Designing a nanobody against a cupredoxin-like protein

The target is a cupredoxin-like domain-containing protein from Actinomycetes: MALELAGSPWAASRVAQTVGFSGAPADVAAATVVGGQQMAVITARTGSYSPENVQVRSGVPTTLVVQSVGAQGCVRSFVIRGEQKVLPVHGETRVELGVLQPGRLDYACGMGMYTGVITIV

The starting nanobody, numbered sequentially rather than by an antibody scheme: QVQLQESGGGSVQAGGSLTLSCAASGYTSGLILMGWFRQAPGKENEGVAAIWADGGFTTYADSVKGRFTISRDNAKDTVYLRMNSLKPEDTAIYYCASRIYNPATGRSELYWGQGTQVTVSS

In silico complex, binder last:
């Protein structure tokens, strides 16, 4: 919200709520299933993880691939399911998620400045 | 509306201790983490410590590791920052912050309080 943007030292970069749509669909382009294996891809850059919402199928063995592209700062402390992975400045980090149940899986940098979600359907 | 209320700030001599607390209200679900950020005069904001709702994972800035401890009470609506071995460079306004998932937008949002002053004199 605009008020949160005004009162937050970090709000200028990350918070939006669009008029007329209250539940954004997940970005399905980041996940693929080949031969019974699912791969979801996100990109870590200084100041962001993208896409911020990734849809994956439940019931399929799933790997999250984090591609680092000039990643500096908080984003390198990648936290998912209570475990930290230290990301490189450039390169790829694979996180084995296993077979997922329907729901939501949040990830963030260690201090919580940048976040994303995996929507599991 | 999510509200965060800090308390526990004050003045101490170097080597002393303070405990900050932060009470959260105004949400029903979706808490991802709570934590503390600080801003010293003329400096950028920095993250100090965070505690995750799922599993209780904690993280700390390198500058405070071994001196500060973040914890969350059993009610899960209050976090504490126990600050030991305080140094003059710890002088700052300390802000409580929380990340809360908003199902309407499909994103998490960052909320924070008004801040509490900590002053460490030599």
């Amino acid at each position: 919200m605009a008020l949160e943007l005004a009162g937050s030292p970090w709000a200028a970069s990350r918070v939006a709520q669009t008029v007329g749509f209250s539940g954004a669909p997940a970005d399905v382009a980041a996940a693929t299933v080949v031969g019974g294996q699912q791969m979801a891809v996100i990109t870590a850059r200084t100041g962001s993880y993208s896409p911020e919402n990734v849809q994956v199928r439940s019931g399929v063995p799933t790997t999250l691939v984090v591609q680092s592209v000039g990643a500096q700062g908080c984003v390198r402390s990648f936290v998912i399911r209570g475990e930290q992975k230290v990301l490189p400045v450039h390169g790829e980090t694979r996180v084995e998620l296993g077979v997922l149940q329907p729901g939501r899986l949040d990830y963030a940098c260690g201090m919580g400045m940048y976040t994303g979600v995996i929507t599991i359907v | 509306q999510v509200q965060l209320q800090e308390s526990g700030g004050g003045s101490v001599q170097a080597g002393g201790s303070l405990t900050l607390s932060c009470a959260a209200s105004g949400y029903t679900s979706g808490l991802i983490l709570m934590g503390w950020f600080r801003q010293a005069p003329g400096k950028e904001n920095e993250g100090v410590a965070a505690i995750w709702a799922d599993g209780g994972f904690t993280t700390y800035a390198d500058s405070v590791k071994g001196r500060f401890t973040i914890s969350r009470d059993n009610a899960k609506d209050t976090v504490y920052l126990r600050m030991n071995s305080l140094k003059p460079e710890d002088t700052a306004i300390y802000y409580c912050a929380s990340r809360i998932y908003n199902p309407a937008t499909g994103r998490s949002e960052l909320y924070w309080g008004q801040g509490t002053q900590v002053t460490v004199s030599s």

All structures and binding effects here are inferred by computation, not observed in experiments.

What does Leu33→His/Phe57→Leu do to the starting binder? Leu33 in CDR1 rests on target Gly112, and Phe57 in CDR2 covers target Val79, Gly82 and Gln84. The pair is predicted to be beneficial, and this mutant becomes the incumbent, the design on which further mutations are made. In a shifted pose, Leu57 keeps the same partners, while binder His33 and Thr59 hydrogen-bond to the target backbone at Met111 and Gly110, respectively. These bonds may explain the gain.

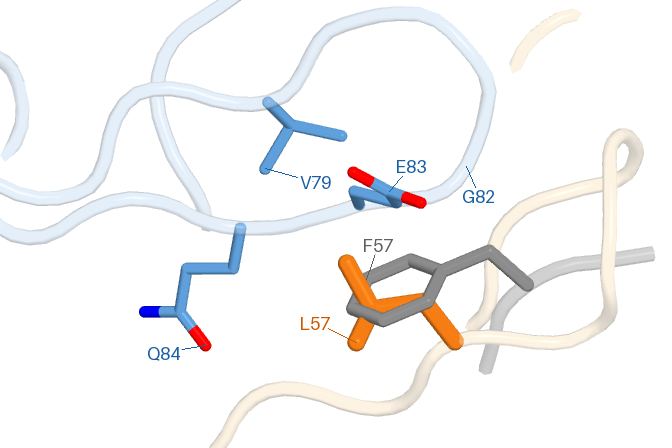
Phe57→Leu beside target Val79, Gly82, Glu83 and Gln84, with the old side chain gray, the new one orange and target residues blue. Here and below, any dashes link polar atoms that lie close in one sampled model; some don't hold up in repeat predictions, and the text doesn't count them.

How does Thr28→Pro/Trp52→Phe/Thr58→Lys fare? Neither threonine has a lasting contact, but Trp52 in CDR2 lies against target Val79, Ala108, Gly110 and Gly112 and bonds to the Gly110 backbone. The mutant is expected to be a weaker binder than the incumbent. It docks differently, with Phe52 on target Met39, Thr63, Val65 and Arg94. Losing the indole or stiffening CDR1 with proline could be responsible.

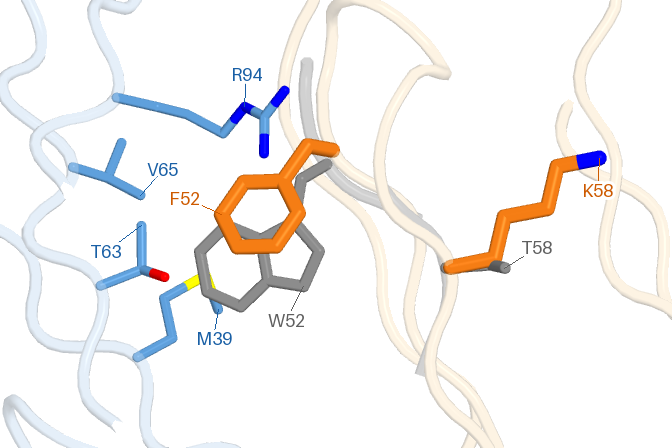
Trp52→Phe/Thr58→Lys with target Met39, Thr63, Val65 and Arg94, the old binder overlaid on the new pose.

What about His33→Phe/Arg107→Leu/Ser108→Arg? His33 bonds to target Met111; in CDR3, Arg107 grazes target Phe21 and Gly23, and Ser108 grazes target Thr115. These mutations are expected to hurt badly. No reliable pose emerges, so the cause is uncertain, although phenylalanine cannot supply histidine's hydrogen bond.

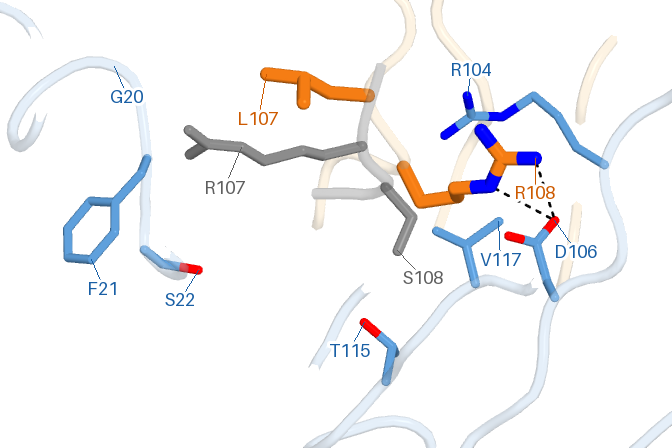
Arg107→Leu/Ser108→Arg among target residues including Phe21, Arg104, Asp106 and Thr115.

Does Asp54→Leu/Leu57→Tyr/Thr105→Gly help or hurt? Asp54 in CDR2 touches target Gly82, Leu57 meets target Val79, Gly82 and Gln84, and Thr105 in CDR3 has no regular partner. The combination is predicted to be strongly deleterious. The binder cannot be placed with confidence; crowding in CDR2 or a looser CDR3 might contribute.

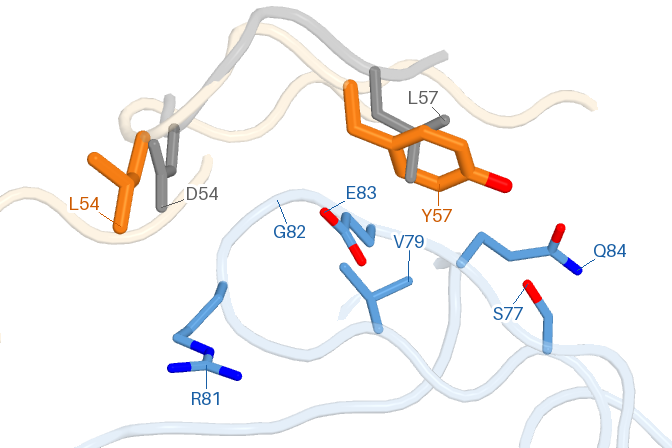
Asp54→Leu/Leu57→Tyr near target Val79, Arg81, Gly82 and Gln84.

What follows from His33→Ala/Trp52→Tyr/Thr58→Lys? His33 and Trp52 bond to the target backbone at Met111 and Gly110, while Thr58 makes no consistent contact. A much weaker binder is expected. There is no dependable structure to inspect, but disturbing both bonds to one target loop is a plausible cost.

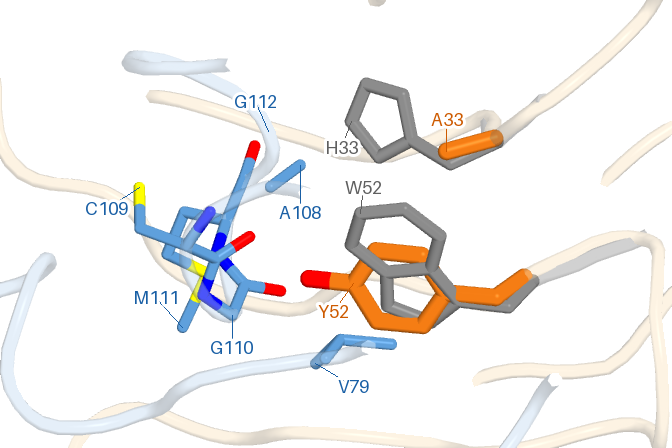
His33→Ala/Trp52→Tyr overlaid on the earlier pose, with target Val79 and Ala108 through Gly112.

How does His33→Tyr/Arg99→Ile compare? His33 holds target Met111 and Gly112, while Arg99 in CDR3 bonds to the backbone of target Gly112 and Met113 and leans on Thr115. The prediction is sharply deleterious, with no settled pose. Isoleucine's side chain cannot donate hydrogen bonds, and tyrosine may be too large for position 33.

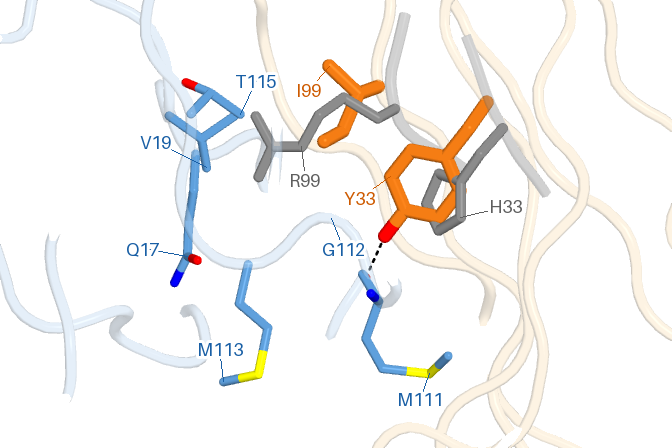
His33→Tyr/Arg99→Ile near target Met111, Gly112, Met113 and Thr115.

What is the effect of Thr59→Ser/Arg107→Asp? Thr59 in CDR2 sits on target Gly110 and bonds to its backbone, whereas Arg107 only brushes the target. This pair is expected to hurt. In a different pose, Ser59 keeps that bond and adds one to target Gln84, while Asp107 skims target Arg104. These contacts do not explain the loss.

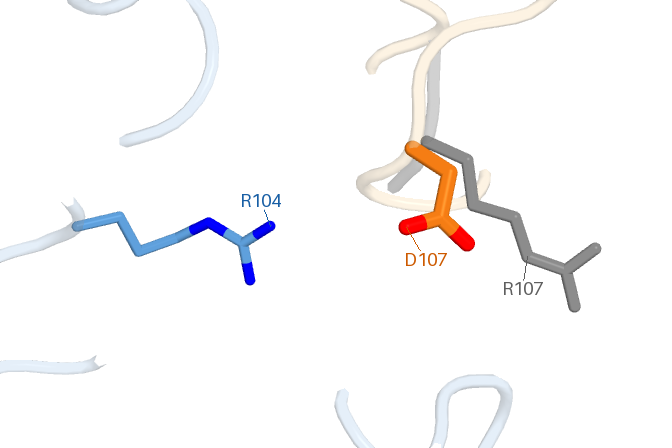
Arg107→Asp with target Arg104, the old binder overlaid on the new pose.

Where does His33→Leu/Trp52→Phe/Gly55→Lys lead? His33 and Trp52 bond to target Met111 and Gly110, and Gly55 in CDR2 has no stable contact. The mutant is expected to be a much stronger binder and becomes the incumbent. The pose shifts, with Leu33 against target Met111 and Gly112, and Phe52 against target Val79 and Gly110. Lys55 bonds to the backbone of target Arg81, touches Gly82 and forms a salt bridge with Glu83, and binder Ser108 bonds to target Thr115. These links may outweigh the two lost bonds, although lysine's share is not isolated. Phe52 also appeared in a rejected mutant, so its companions probably matter.

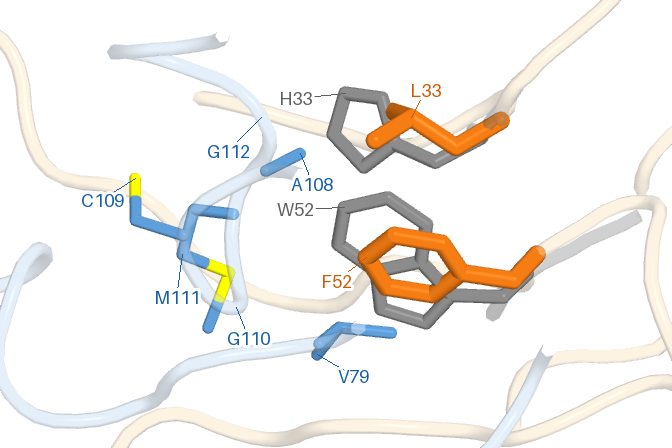
His33→Leu/Trp52→Phe with target Val79 and Ala108 through Gly112.

What happens with Leu33→Phe/Leu57→Ile? Leu33 contacts target Met111 and Gly112, and Leu57 contacts target Val79, Gly82 and Gln84. The pair is predicted to be highly deleterious. As the pose shifts, Phe33 retains both partners and Ile57 trades target Gln84 for Glu83. Such similar contacts explain little, but a bulky ring or a branch nearer the backbone may fit poorly.

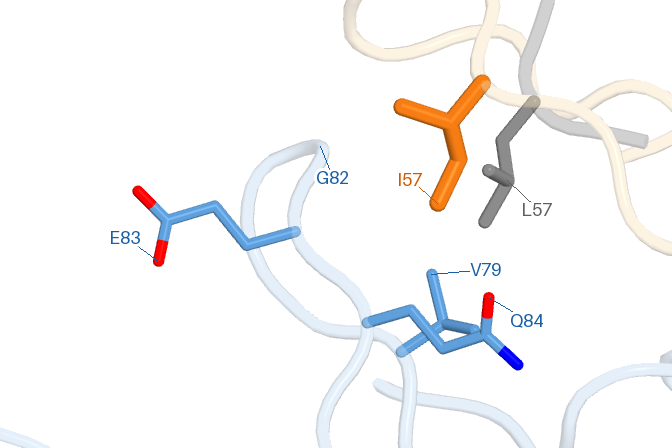
Leu57→Ile beside target Val79, Gly82, Glu83 and Gln84.

How does the incumbent respond to Asp54→Val/Thr59→Ser/Tyr111→Gln? Asp54 meets target Arg81 and Gly82, Thr59 bonds to target Gly110, and Tyr111 in CDR3 touches target Ser13. Predicted binding is far weaker. Val54 and Ser59 preserve their contacts, but Gln111 disengages. The shifted pose also separates binder Phe37 from target Met111 and breaks the bond from Lys55 to target Arg81, so some damage may be indirect.

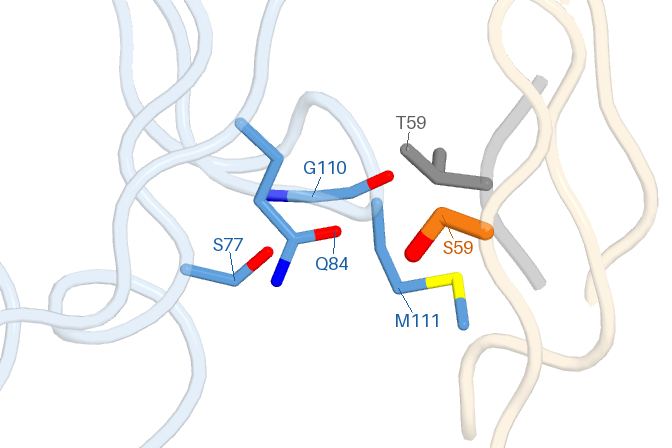
Thr59→Ser with target Ser77, Gln84, Gly110 and Met111.

And Ala50→Ile/Arg99→Ser? Ala50 in CDR2 adjoins target Met111, and Arg99 bonds to target Gly112 and Met113. The mutations are expected to hurt greatly. Ile50 still touches target Met111 in a shifted pose, but binder Phe37 no longer does, and Ser99 scarcely reaches target Thr115. Serine is probably too short to replace arginine's bonds, and isoleucine may crowd the methionine.

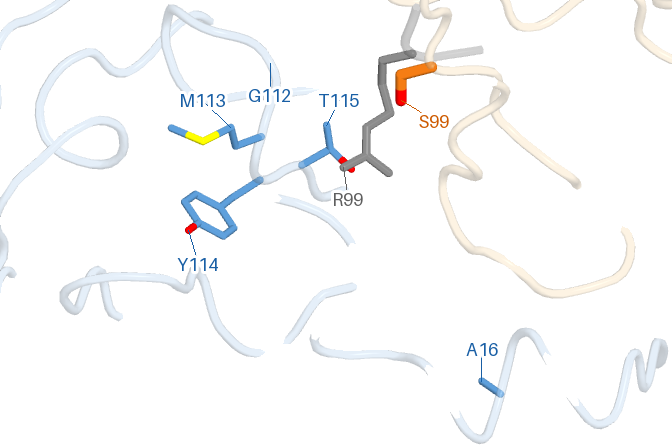
Arg99→Ser with target Ala16 and Gly112 through Thr115.

What comes of Gly30→Leu/Lys55→Tyr/Arg99→Tyr? Gly30 in CDR1 has no persistent partner, Lys55 engages target Arg81 through Glu83, and Arg99 holds target Gly112 and Met113. A strongly deleterious effect is predicted. No trustworthy pose results, perhaps because two flexible, positively charged anchors are replaced at once.

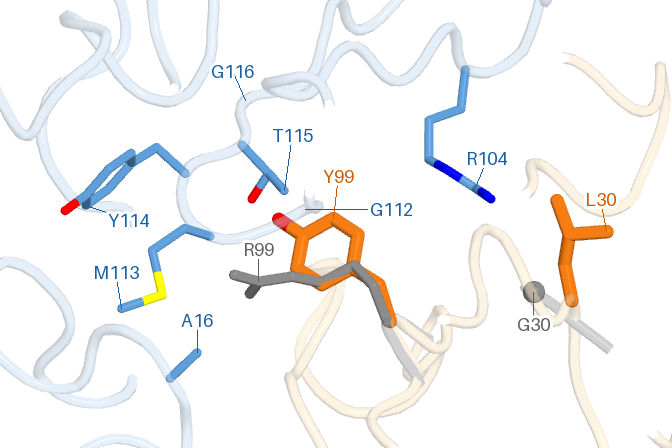
Gly30→Leu/Arg99→Tyr overlaid on the earlier pose, near target Arg104 and Gly112 through Gly116.

What does Leu33→Val/Gly106→Arg change? Leu33 lies on target Met111 and Gly112, while Gly106 in CDR3 lightly touches target Asn53 and Val117. The pair is expected to help, and this mutant takes over as incumbent. Val33 just brushes target Gly112, and Arg106 bonds through its own backbone to target Asn53. The pose shifts so that binder Phe52, Tyr101 and Trp112 gain target Ala108, Val117 and Met113, respectively, while Leu57 loses target Gln84. The benefit may come from this reseating more than from arginine's charge.

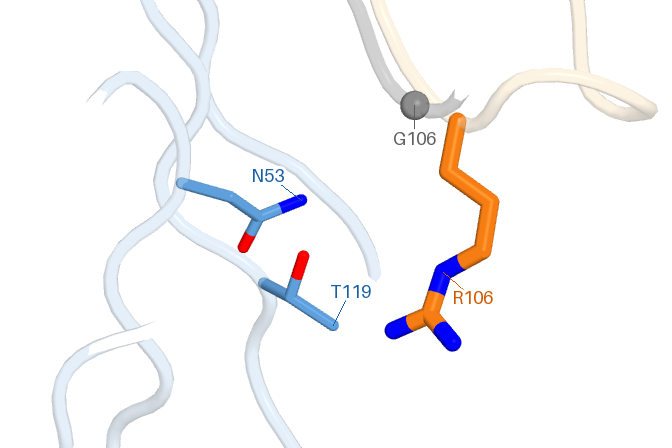
Gly106→Arg with target Asn53 and Thr119.

How does Ile32→Arg/Lys55→Arg/Arg107→Lys perform? Ile32 in CDR1 rests on target Asp106, while Lys55 and Arg107 form salt bridges with target Glu83 and Glu52. It is expected to be a weaker binder. Arg32 gains a salt bridge to target Asp106, and Arg55 keeps target Glu83 but lacks the bond to Arg81. Lys107 disengages, and binder Asp54, Tyr101 and Ser108 also lose contacts. The new charge pair apparently cannot repay these losses.

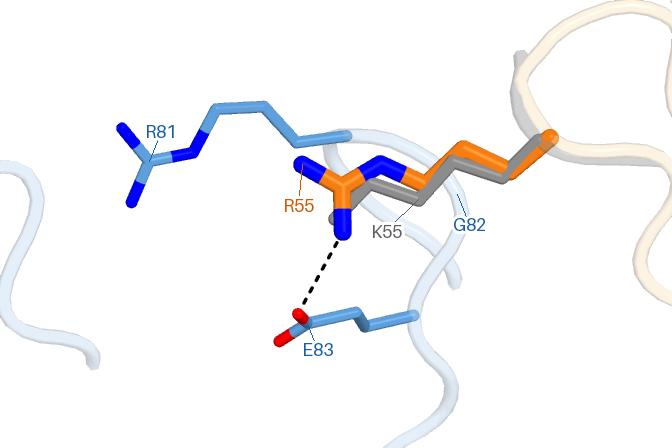
Lys55→Arg beside target Arg81, Gly82 and Glu83.

What results from Arg106→Leu/Leu110→Asn? The Arg106 backbone bonds to target Asn53, and Leu110, also in CDR3, has only a glancing contact with target Met113. Together they are predicted to be severely deleterious. The pose is unresolved, and the old contacts offer no clear reason, though CDR3 might change shape.

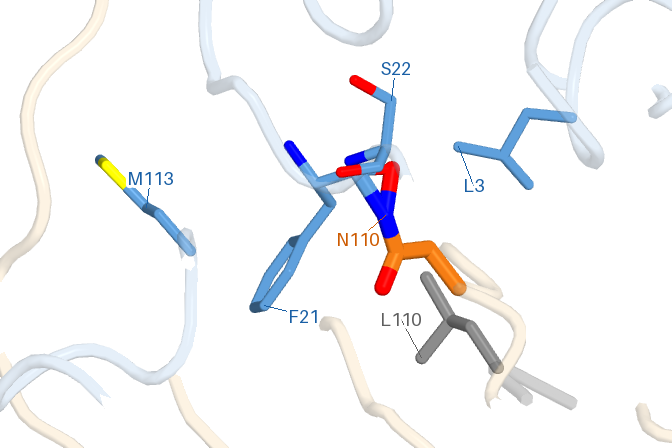
Leu110→Asn with target Leu3, Phe21, Ser22 and Met113.

Which way does Ile32→Asp/Lys55→Ser/Ser108→Leu go? Ile32 touches target Asp106, Lys55 pairs with target Glu83, and Ser108 bonds to target Thr115. The set is expected to hurt considerably. No convincing pose is found, but Asp32 could repel target Asp106, and the other mutations remove the groups behind a salt bridge and probably a hydrogen bond.

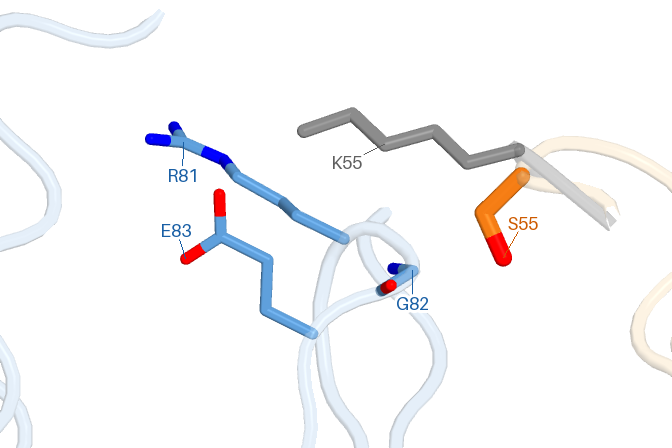
Lys55→Ser overlaid on the earlier pose, with target Arg81, Gly82 and Glu83.

The best design overall carries Leu33→Val/Trp52→Phe/Gly55→Lys/Phe57→Leu/Gly106→Arg. Its interface is confidently modelled, and it is expected to be a much stronger binder than the start.

Its sequence is: QVQLQESGGGSVQAGGSLTLSCAASGYTSGLIVMGWFRQAPGKENEGVAAIFADKGLTTYADSVKGRFTISRDNAKDTVYLRMNSLKPEDTAIYYCASRIYNPATRRSELYWGQGTQVTVSS

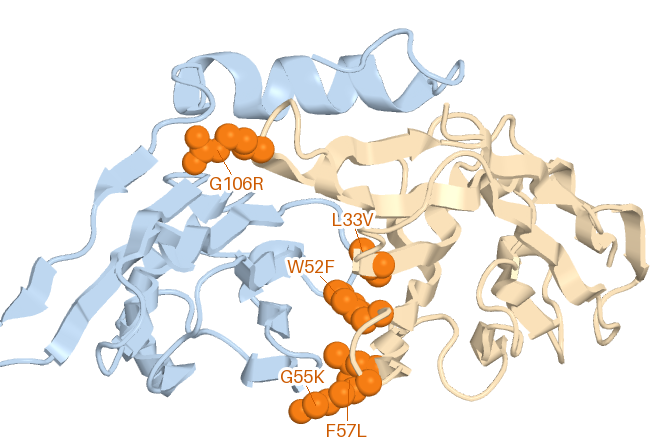
The final complex, with the target pale blue, the binder pale orange and side chains that differ from the start as orange spheres.

The predictions favor a binder that grips two target loops. At target Gly110 through Met113, binder Thr59 and the long Arg99 hydrogen-bond to the backbone, while aromatic Phe37, Phe52 and Trp112 and small Ala50 provide packing. At target Arg81 through Glu83, binder Lys55 supplies both a backbone bond and a salt bridge, flanked by Asp54 and nonpolar Leu57. Further support comes from binder Ile32 and Tyr101, which lie on target Asp106 and Arg104, and from the polar links of binder Arg106, Arg107 and Ser108 to target Asn53, Glu52 and Thr115.

The predictions also favor a medium-sized side chain at binder position 33. They disfavor mutants with phenylalanine, tyrosine or alanine there, and those replacing Lys55, Thr59, Arg99 or Arg107, even with a similar residue. Because every mutant combines several mutations, these preferences are patterns across designs rather than isolated effects.